# A minibinder for bacterial acyl carrier protein

The starting design is a 93-residue helical minibinder that lays its first and third helices, and the loop after helix 1, against a bacterial acyl carrier protein.

Target sequence: MIDPLEIETKLLDFLKREVFASAVVVTPETDLIASGFDSMSLVRVLLFIEQSYGFWIPEGEITVDALQNVRSLAATAARILNAR

Starting design: SDEEERRFRRFLREVLRALVRRVRHPFNRDDYNEDFVDEILDLFMEVIRERARDHGFPESDVRKVARIVERILRRFFRVILEERRRRRRRRRQ

Modelled complex:
């Protein structure tokens, strides 16, 4: 069983390093799309999840709610991992 | 088999990394539309075929990767459209 908080922490660190400019403040509740998250950001996140946890998030799980913020995205990834 | 799945995942990872490197320019959210998605898909197909040729991946893997990439991009486009719709509703209230 994977703790959603672990994924949340790793995703935050990843987004700060690889996706967002250093001036952008990213918290678990930060609106990702409003902060500049785009399609290539999504590709980077999918690659990170696959490399870190060994699975690809199903297309049907890529929704406005899942991409709302890091907390939602981490919760989505954790639910999928824990269901397999 | 487990080896075939690992090979496919490696190929997919290589393609997506190459795509991220080639699309370096930040795109304004206002520029994100279906014509933009189609242009990126054309670029992606060029990269996918190049990597498949270089590593000897079969055409079936090329088609699988191409469909995955297309579905990700079009899904994100739908997310952007829905997000715009939600923001308009919030402003009207």
């Amino acid at each position: 069983m994977i703790d959603p908080l672990e994924i949340e922490t790793k995703l935050l660190d990843f987004l700060k390093r690889e996706v967002f400019a250093s001036a952008v403040v990213v918290t678990p509740e930060t609106d990702l799309i409003a902060s500049g998250f785009d399609s290539m950001s999504l590709v980077r996140v999918l690659l990170f999840i696959e490399q870190s946890y060994g699975f690809w998030i199903p297309e049907g799980e890529i929704t406005v709610d899942a991409l709302q913020n890091v907390r939602s995205l981490a919760a989505t990834a954790a639910r999928i991992l824990n269901a397999r | 088999s487990d080896e075939e799945e690992r090979r496919f995942r490696r190929f997919l990872r290589e393609v997506l990394r190459a795509l991220v490197r080639r699309v370096r320019h930040p795109f304004n959210r206002d520029d994100y539309n279906e014509d933009f998605v189609d242009e990126i898909l054309d670029l992606f197909m060029e990269v996918i075929r190049e990597r498949a040729r270089d590593h000897g991946f079969p055409e079936s893997d090329v088609r699988k990767v191409a469909r995955i990439v297309e579905r990700i991009l079009r899904r994100f486009f739908r997310v952007i459209l829905e997000e715009r719709r939600r923001r308009r509703r919030r402003r009207r209230q």

Binder helix 1 covers target V43, L47 and W56, the loop reaches target I33, S39 and M40, and helix 3 runs across target E59, I62, V64 and L67. All structures and binding effects here come from computation rather than measurement. Each variant is compared with the parent, the best design so far, and its substitutions are kept only if it improves on that parent.

## Helix 3 and its partners in helix 1

Does E82N strengthen binding to the target? No, predicted binding gets much weaker. In the parent, E82 of helix 3 rests against target V64, whereas the variant cannot be placed reliably on the target. Asparagine is shorter and less suited to helices, which may matter, but one contact hardly explains so large a loss.

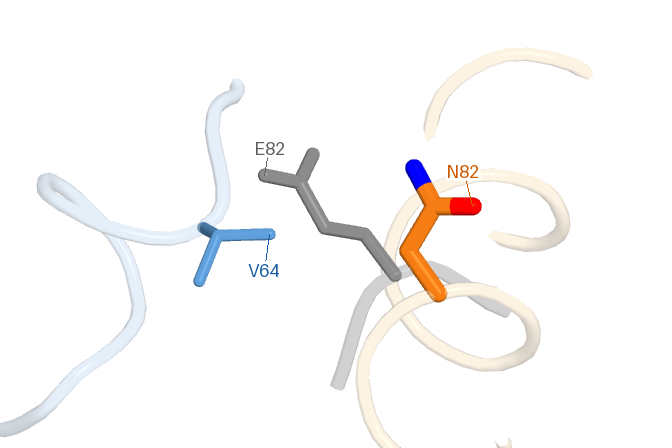
E82N beside target V64, with the old side chain gray, the new one orange and the target blue. In every panel, a dashed line is a polar contact in that particular model; some don't hold up in repeat predictions, and the text doesn't count them.

What is the binding outcome of F76T? Predicted binding is about unchanged. The helix 3 ring touches target F37, D38, S39, L42 and L67. Threonine reaches only S39 and L42, adding a backbone hydrogen bond with S39. Other binder contacts shift, and new ones from F77, V79 and I80 may offset the losses.

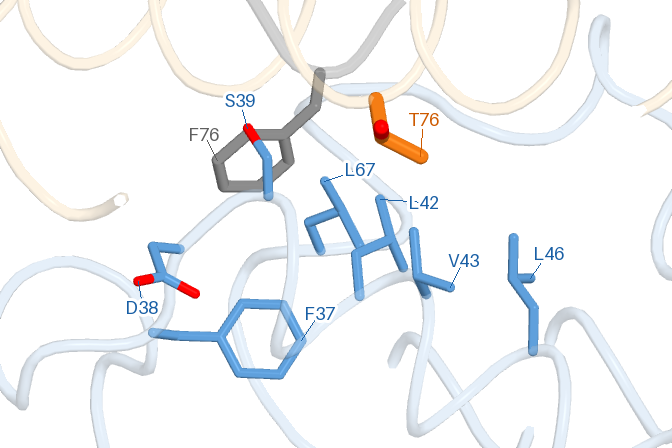
F76T among target F37, D38, S39, L42 and L67.

Would V20L+I72M be preferred over the parent? No, the parent is expected to bind better. V20 in helix 1 sits on target V43 and R44, and I72 in helix 3 on target L46. The variant has no dependable binding mode. Longer side chains may fit poorly here, though either substitution could be responsible.

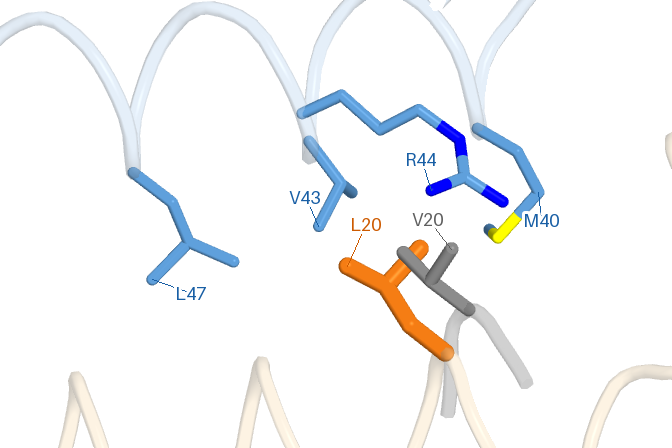
V20L with target M40, V43, R44 and L47.

What is the net effect of R75N? A large predicted gain in binding, making this the new parent. The helix 3 arginine lies against target E59 and I62 and hydrogen-bonds to both backbones. Asparagine keeps the E59 bond and the I62 packing. Binder I72 now reaches target I62, loop residue P26 meets target M40, and F27 forms a backbone-to-backbone hydrogen bond with target S39. The shorter side chain probably lets the binder settle more closely.

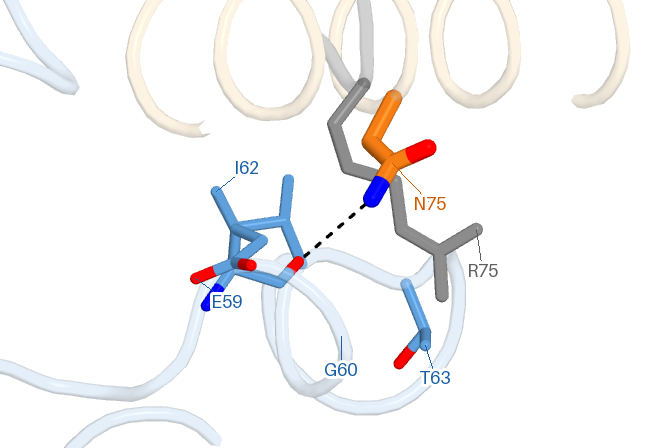
R75N beside target E59, G60, I62 and T63.

Does L12I+N75R make a better or a worse binder? A much worse one, by prediction. The parent's L12 lies on target W56 and its N75 bonds to the target E59 backbone, but the variant's position is uncertain. Restoring arginine presumably undoes the previous gain, and any effect of isoleucine cannot be separated out.

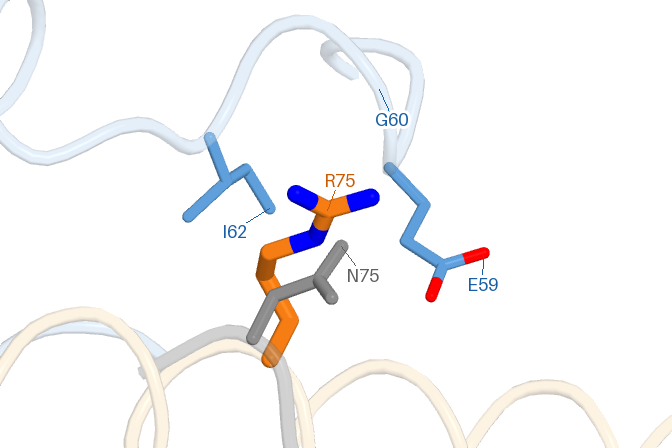
N75R beside target E59, G60 and I62.

## The loop and the patch around target W56

If we make F27S, do we lose affinity? Yes, predicted affinity falls sharply. F27 packs against target S39 and hydrogen-bonds to it through the backbone, while the serine variant yields no trustworthy complex. Serine has the same backbone atoms, so the loop may need a bulky side chain to hold its shape.

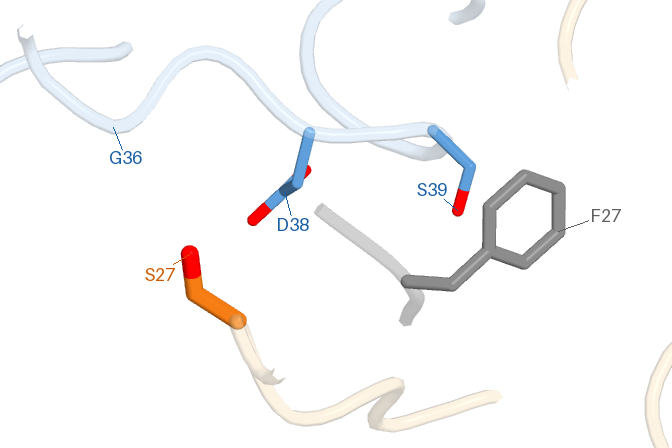
F27S, laid onto the parent's pose, near target G36, D38 and S39.

Does R13H+R86A strengthen binding? No, modelled binding is far weaker. R13 in helix 1 forms a salt bridge with target E50 and touches W56, and R86 in helix 3 leans on target V64. No reliable arrangement emerges for the variant. Both replacements give up reach and positive charge against an acidic target, but their shares of the loss are unknown.

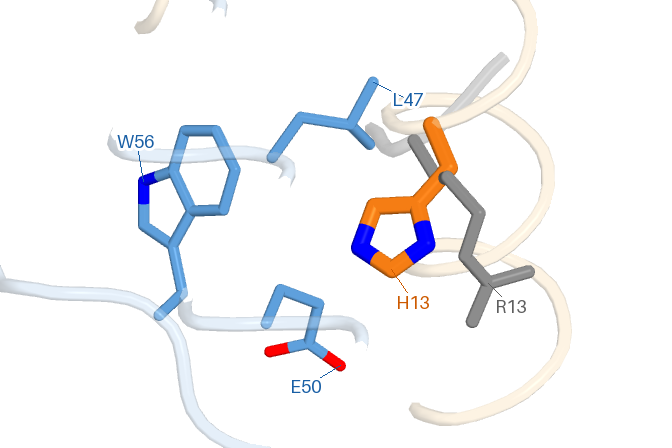
R13H with target L47, E50 and W56.

How does R29F affect binding? It is predicted to impair it. The loop arginine lies along target I33 and A34, whereas phenylalanine meets the acidic target D38, an unpromising partner for a nonpolar ring. The P26 contact with target M40 and the F27 backbone pairing with target S39 disappear, suggesting a displaced loop.

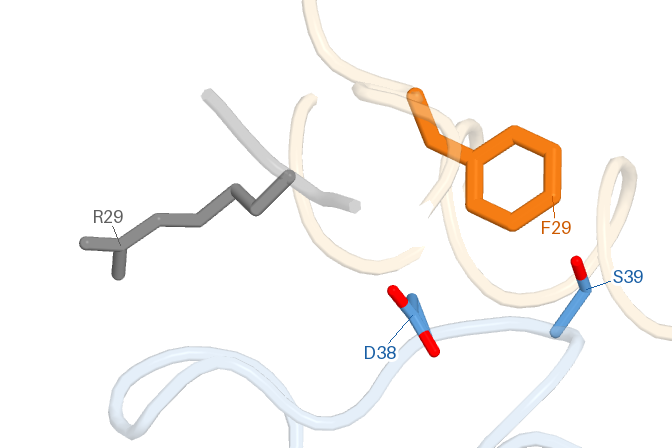
R29F near target D38 and S39, with the old binder laid onto the new pose.

Would R9Q+F77Y be preferred for engaging the target? Yes, it is predicted to bind better and becomes the parent. R9 in helix 1 forms a salt bridge with target E50, bonds to the G54 backbone and touches W56. Glutamine trades these for a hydrogen bond to W56. Binder position 77, in helix 3, has no lasting target contact with either ring. Glutamine may suit the tryptophan's edge, but the gain belongs to the pair.

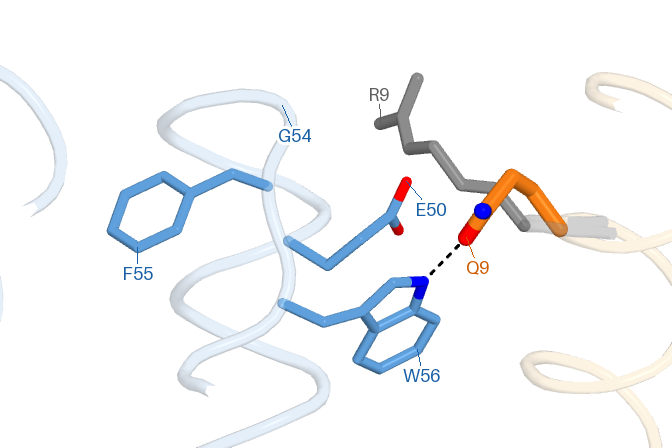
R9Q with target E50, G54, F55 and W56.

## The loop and the edges of the interface

What is the net effect of D31P+E82V? A predicted loss in binding. Binder position 31, in the loop, stays clear of the target, and valine at 82 preserves the contact with target V64. However, P26 leaves target D38 and M40, and F27 loses its backbone pairing with target S39, hinting at a disturbed loop.

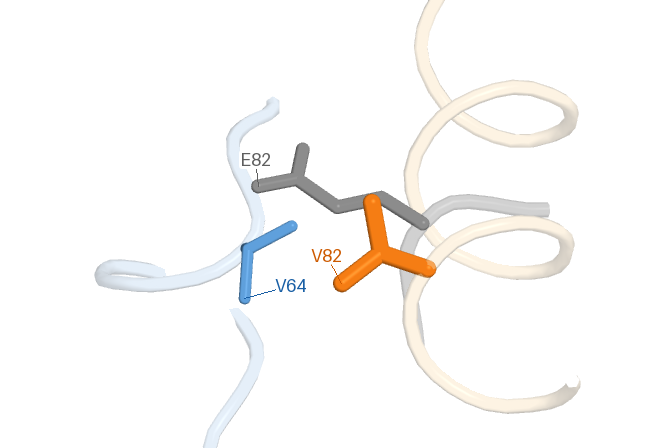
E82V beside target V64.

Is R17F+R86E a better or a worse binder? It is computed to be worse. Phenylalanine in helix 1 touches target L47, as R17 does. R86 packs on target V64 and pairs with D65, but glutamate does neither, and binder N28 also leaves target D38. Reversing the charge near D65 is a plausible cause, though not an isolated one.

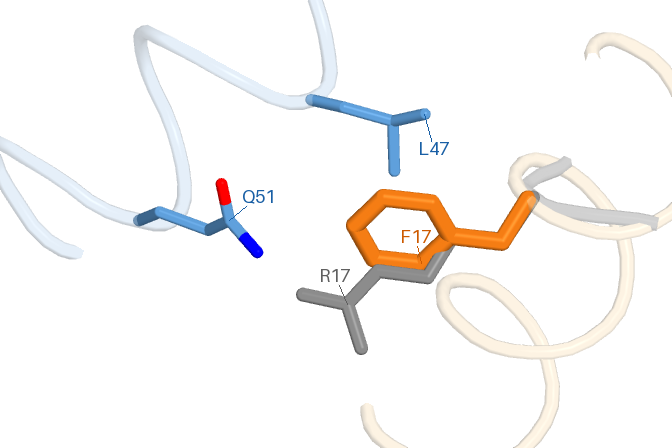
R17F beside target L47 and Q51.

Does D31P alone cost affinity? Yes, predicted affinity falls. Neither side chain holds onto the target, yet P26 loses target D38 and F27 its hydrogen bonds with target S39. Proline restricts the backbone and probably reshapes the loop. This could also account for the loss with D31P+E82V.

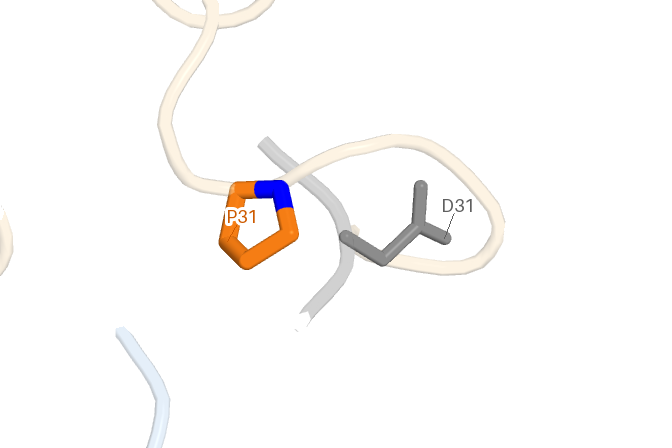
D31P in the binder, with no target residue close enough to be drawn.

## The faces around target I33, S39 and L47

Does L73H+E83L strengthen binding? No, predicted binding stays about the same. In helix 3, L73 only grazes target S39 and M40, while histidine touches and hydrogen-bonds to S39. Leucine at 83 keeps the contact with target I33 and removes a negative charge near target D31. F27 loses its bonds to target S39, perhaps cancelling these advantages.

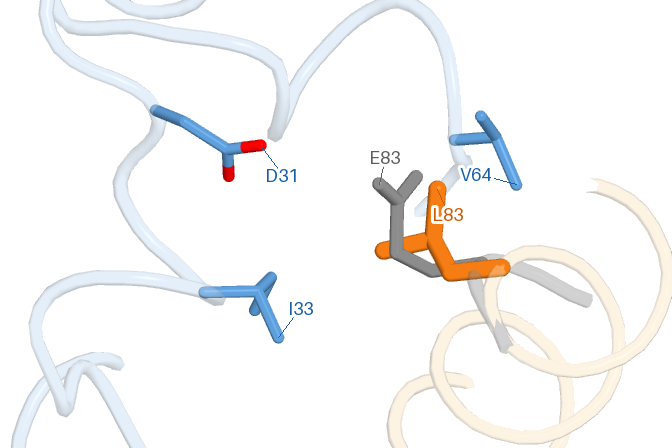
E83L with target D31, I33 and V64.

What is the outcome of L73M+E83I? Modelled binding is essentially unchanged. Methionine reaches target S39 and M40 more fully than leucine, and isoleucine sits on target I33 without repelling target D31. Binder R29 meanwhile lets go of target I33 and A34, so the changes may balance.

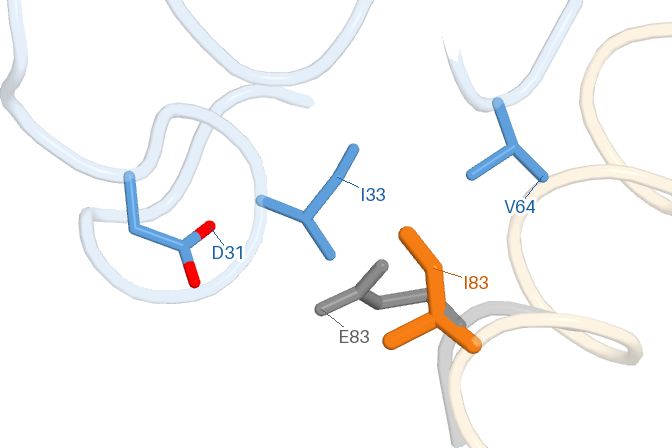
E83I with target D31, I33 and V64.

Would R13Y+V23A be preferred over the parent? No, the prediction favors the parent. Tyrosine still covers target L47 and W56 but cannot form the salt bridge to E50. Alanine in the loop still touches target M40, though P26 loses its contacts and F27 its backbone pairing with target S39. The missing charge, the smaller loop residue or both could be responsible.

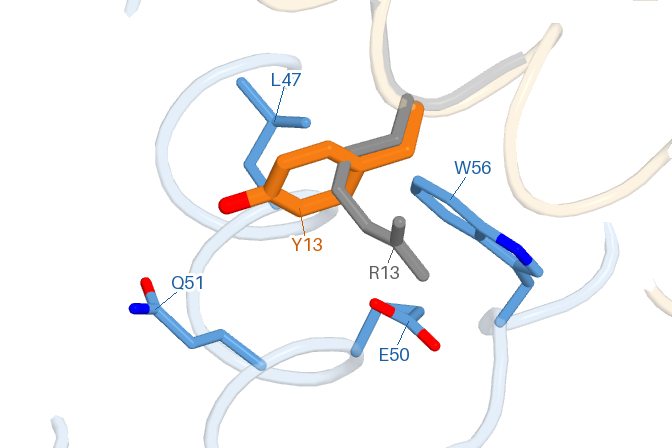
R13Y with target L47, E50, Q51 and W56.

What is the net effect of F27L+E83K? Little or none is predicted. Leucine exchanges the F27 contacts with target S39 for a backbone hydrogen bond with target D38, and P26 loses its contacts. Lysine stays on target I33 and turns repulsion from target D31 into a salt bridge. Leucine may supply the bulk that serine lacks, or lysine may mask a loss.

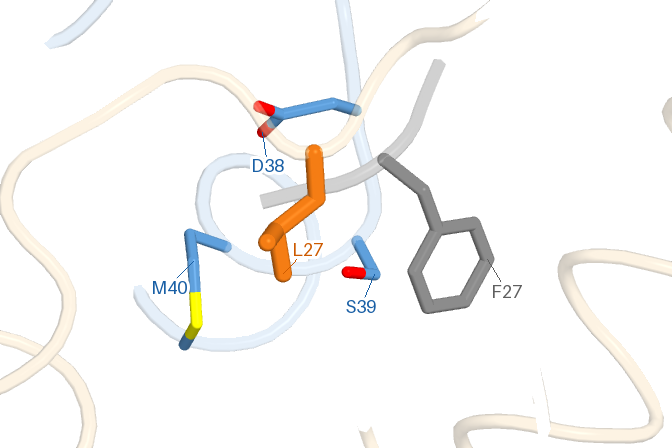
F27L beside target D38, S39 and M40.

## What this target wants

The best design carries R9Q+R75N+F77Y and is predicted to bind far better than the start, with a confidently modelled interface.

Final design: SDEEERRFQRFLREVLRALVRRVRHPFNRDDYNEDFVDEILDLFMEVIRERARDHGFPESDVRKVARIVERILRNFYRVILEERRRRRRRRRQ

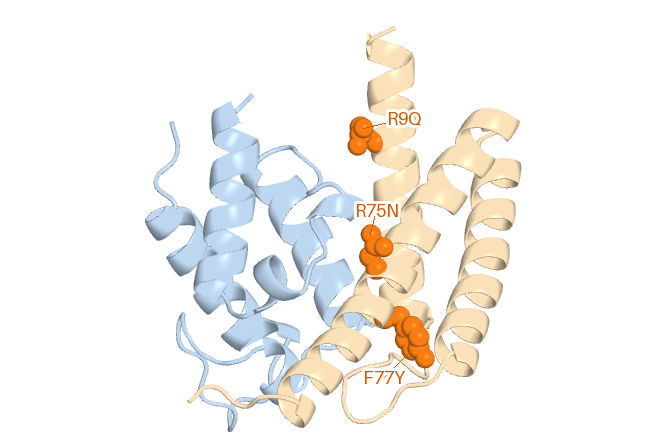
The final complex, with the target pale blue, the binder pale orange and the substituted side chains as orange spheres.

The predictions favor a nonpolar core, with binder L12, L16 and V20 over target W56, L47 and V43, and binder I72, F76 and V79 over target L46, L42, I62 and L67. Position 76 also tolerates threonine. The clearest preference is at binder 75, for a short amide that bonds to the target E59 backbone. Q9 with Y77 is favored as a pair.

At the rim, the predictions support keeping binder R13 and R86 opposite target E50 and D65, although each is only replaced alongside another substitution. Positions 73 and 83 accept varied chemistry without a net gain. The loop appears to need a bulky nonpolar residue at 27 and to prefer arginine over phenylalanine at 29.

The predictions argue against serine at binder 27, proline at 31, arginine at 75, asparagine at 82 and the V20L+I72M pair. Even a residue that does not touch the target can lower predicted binding, apparently by moving the ones that do.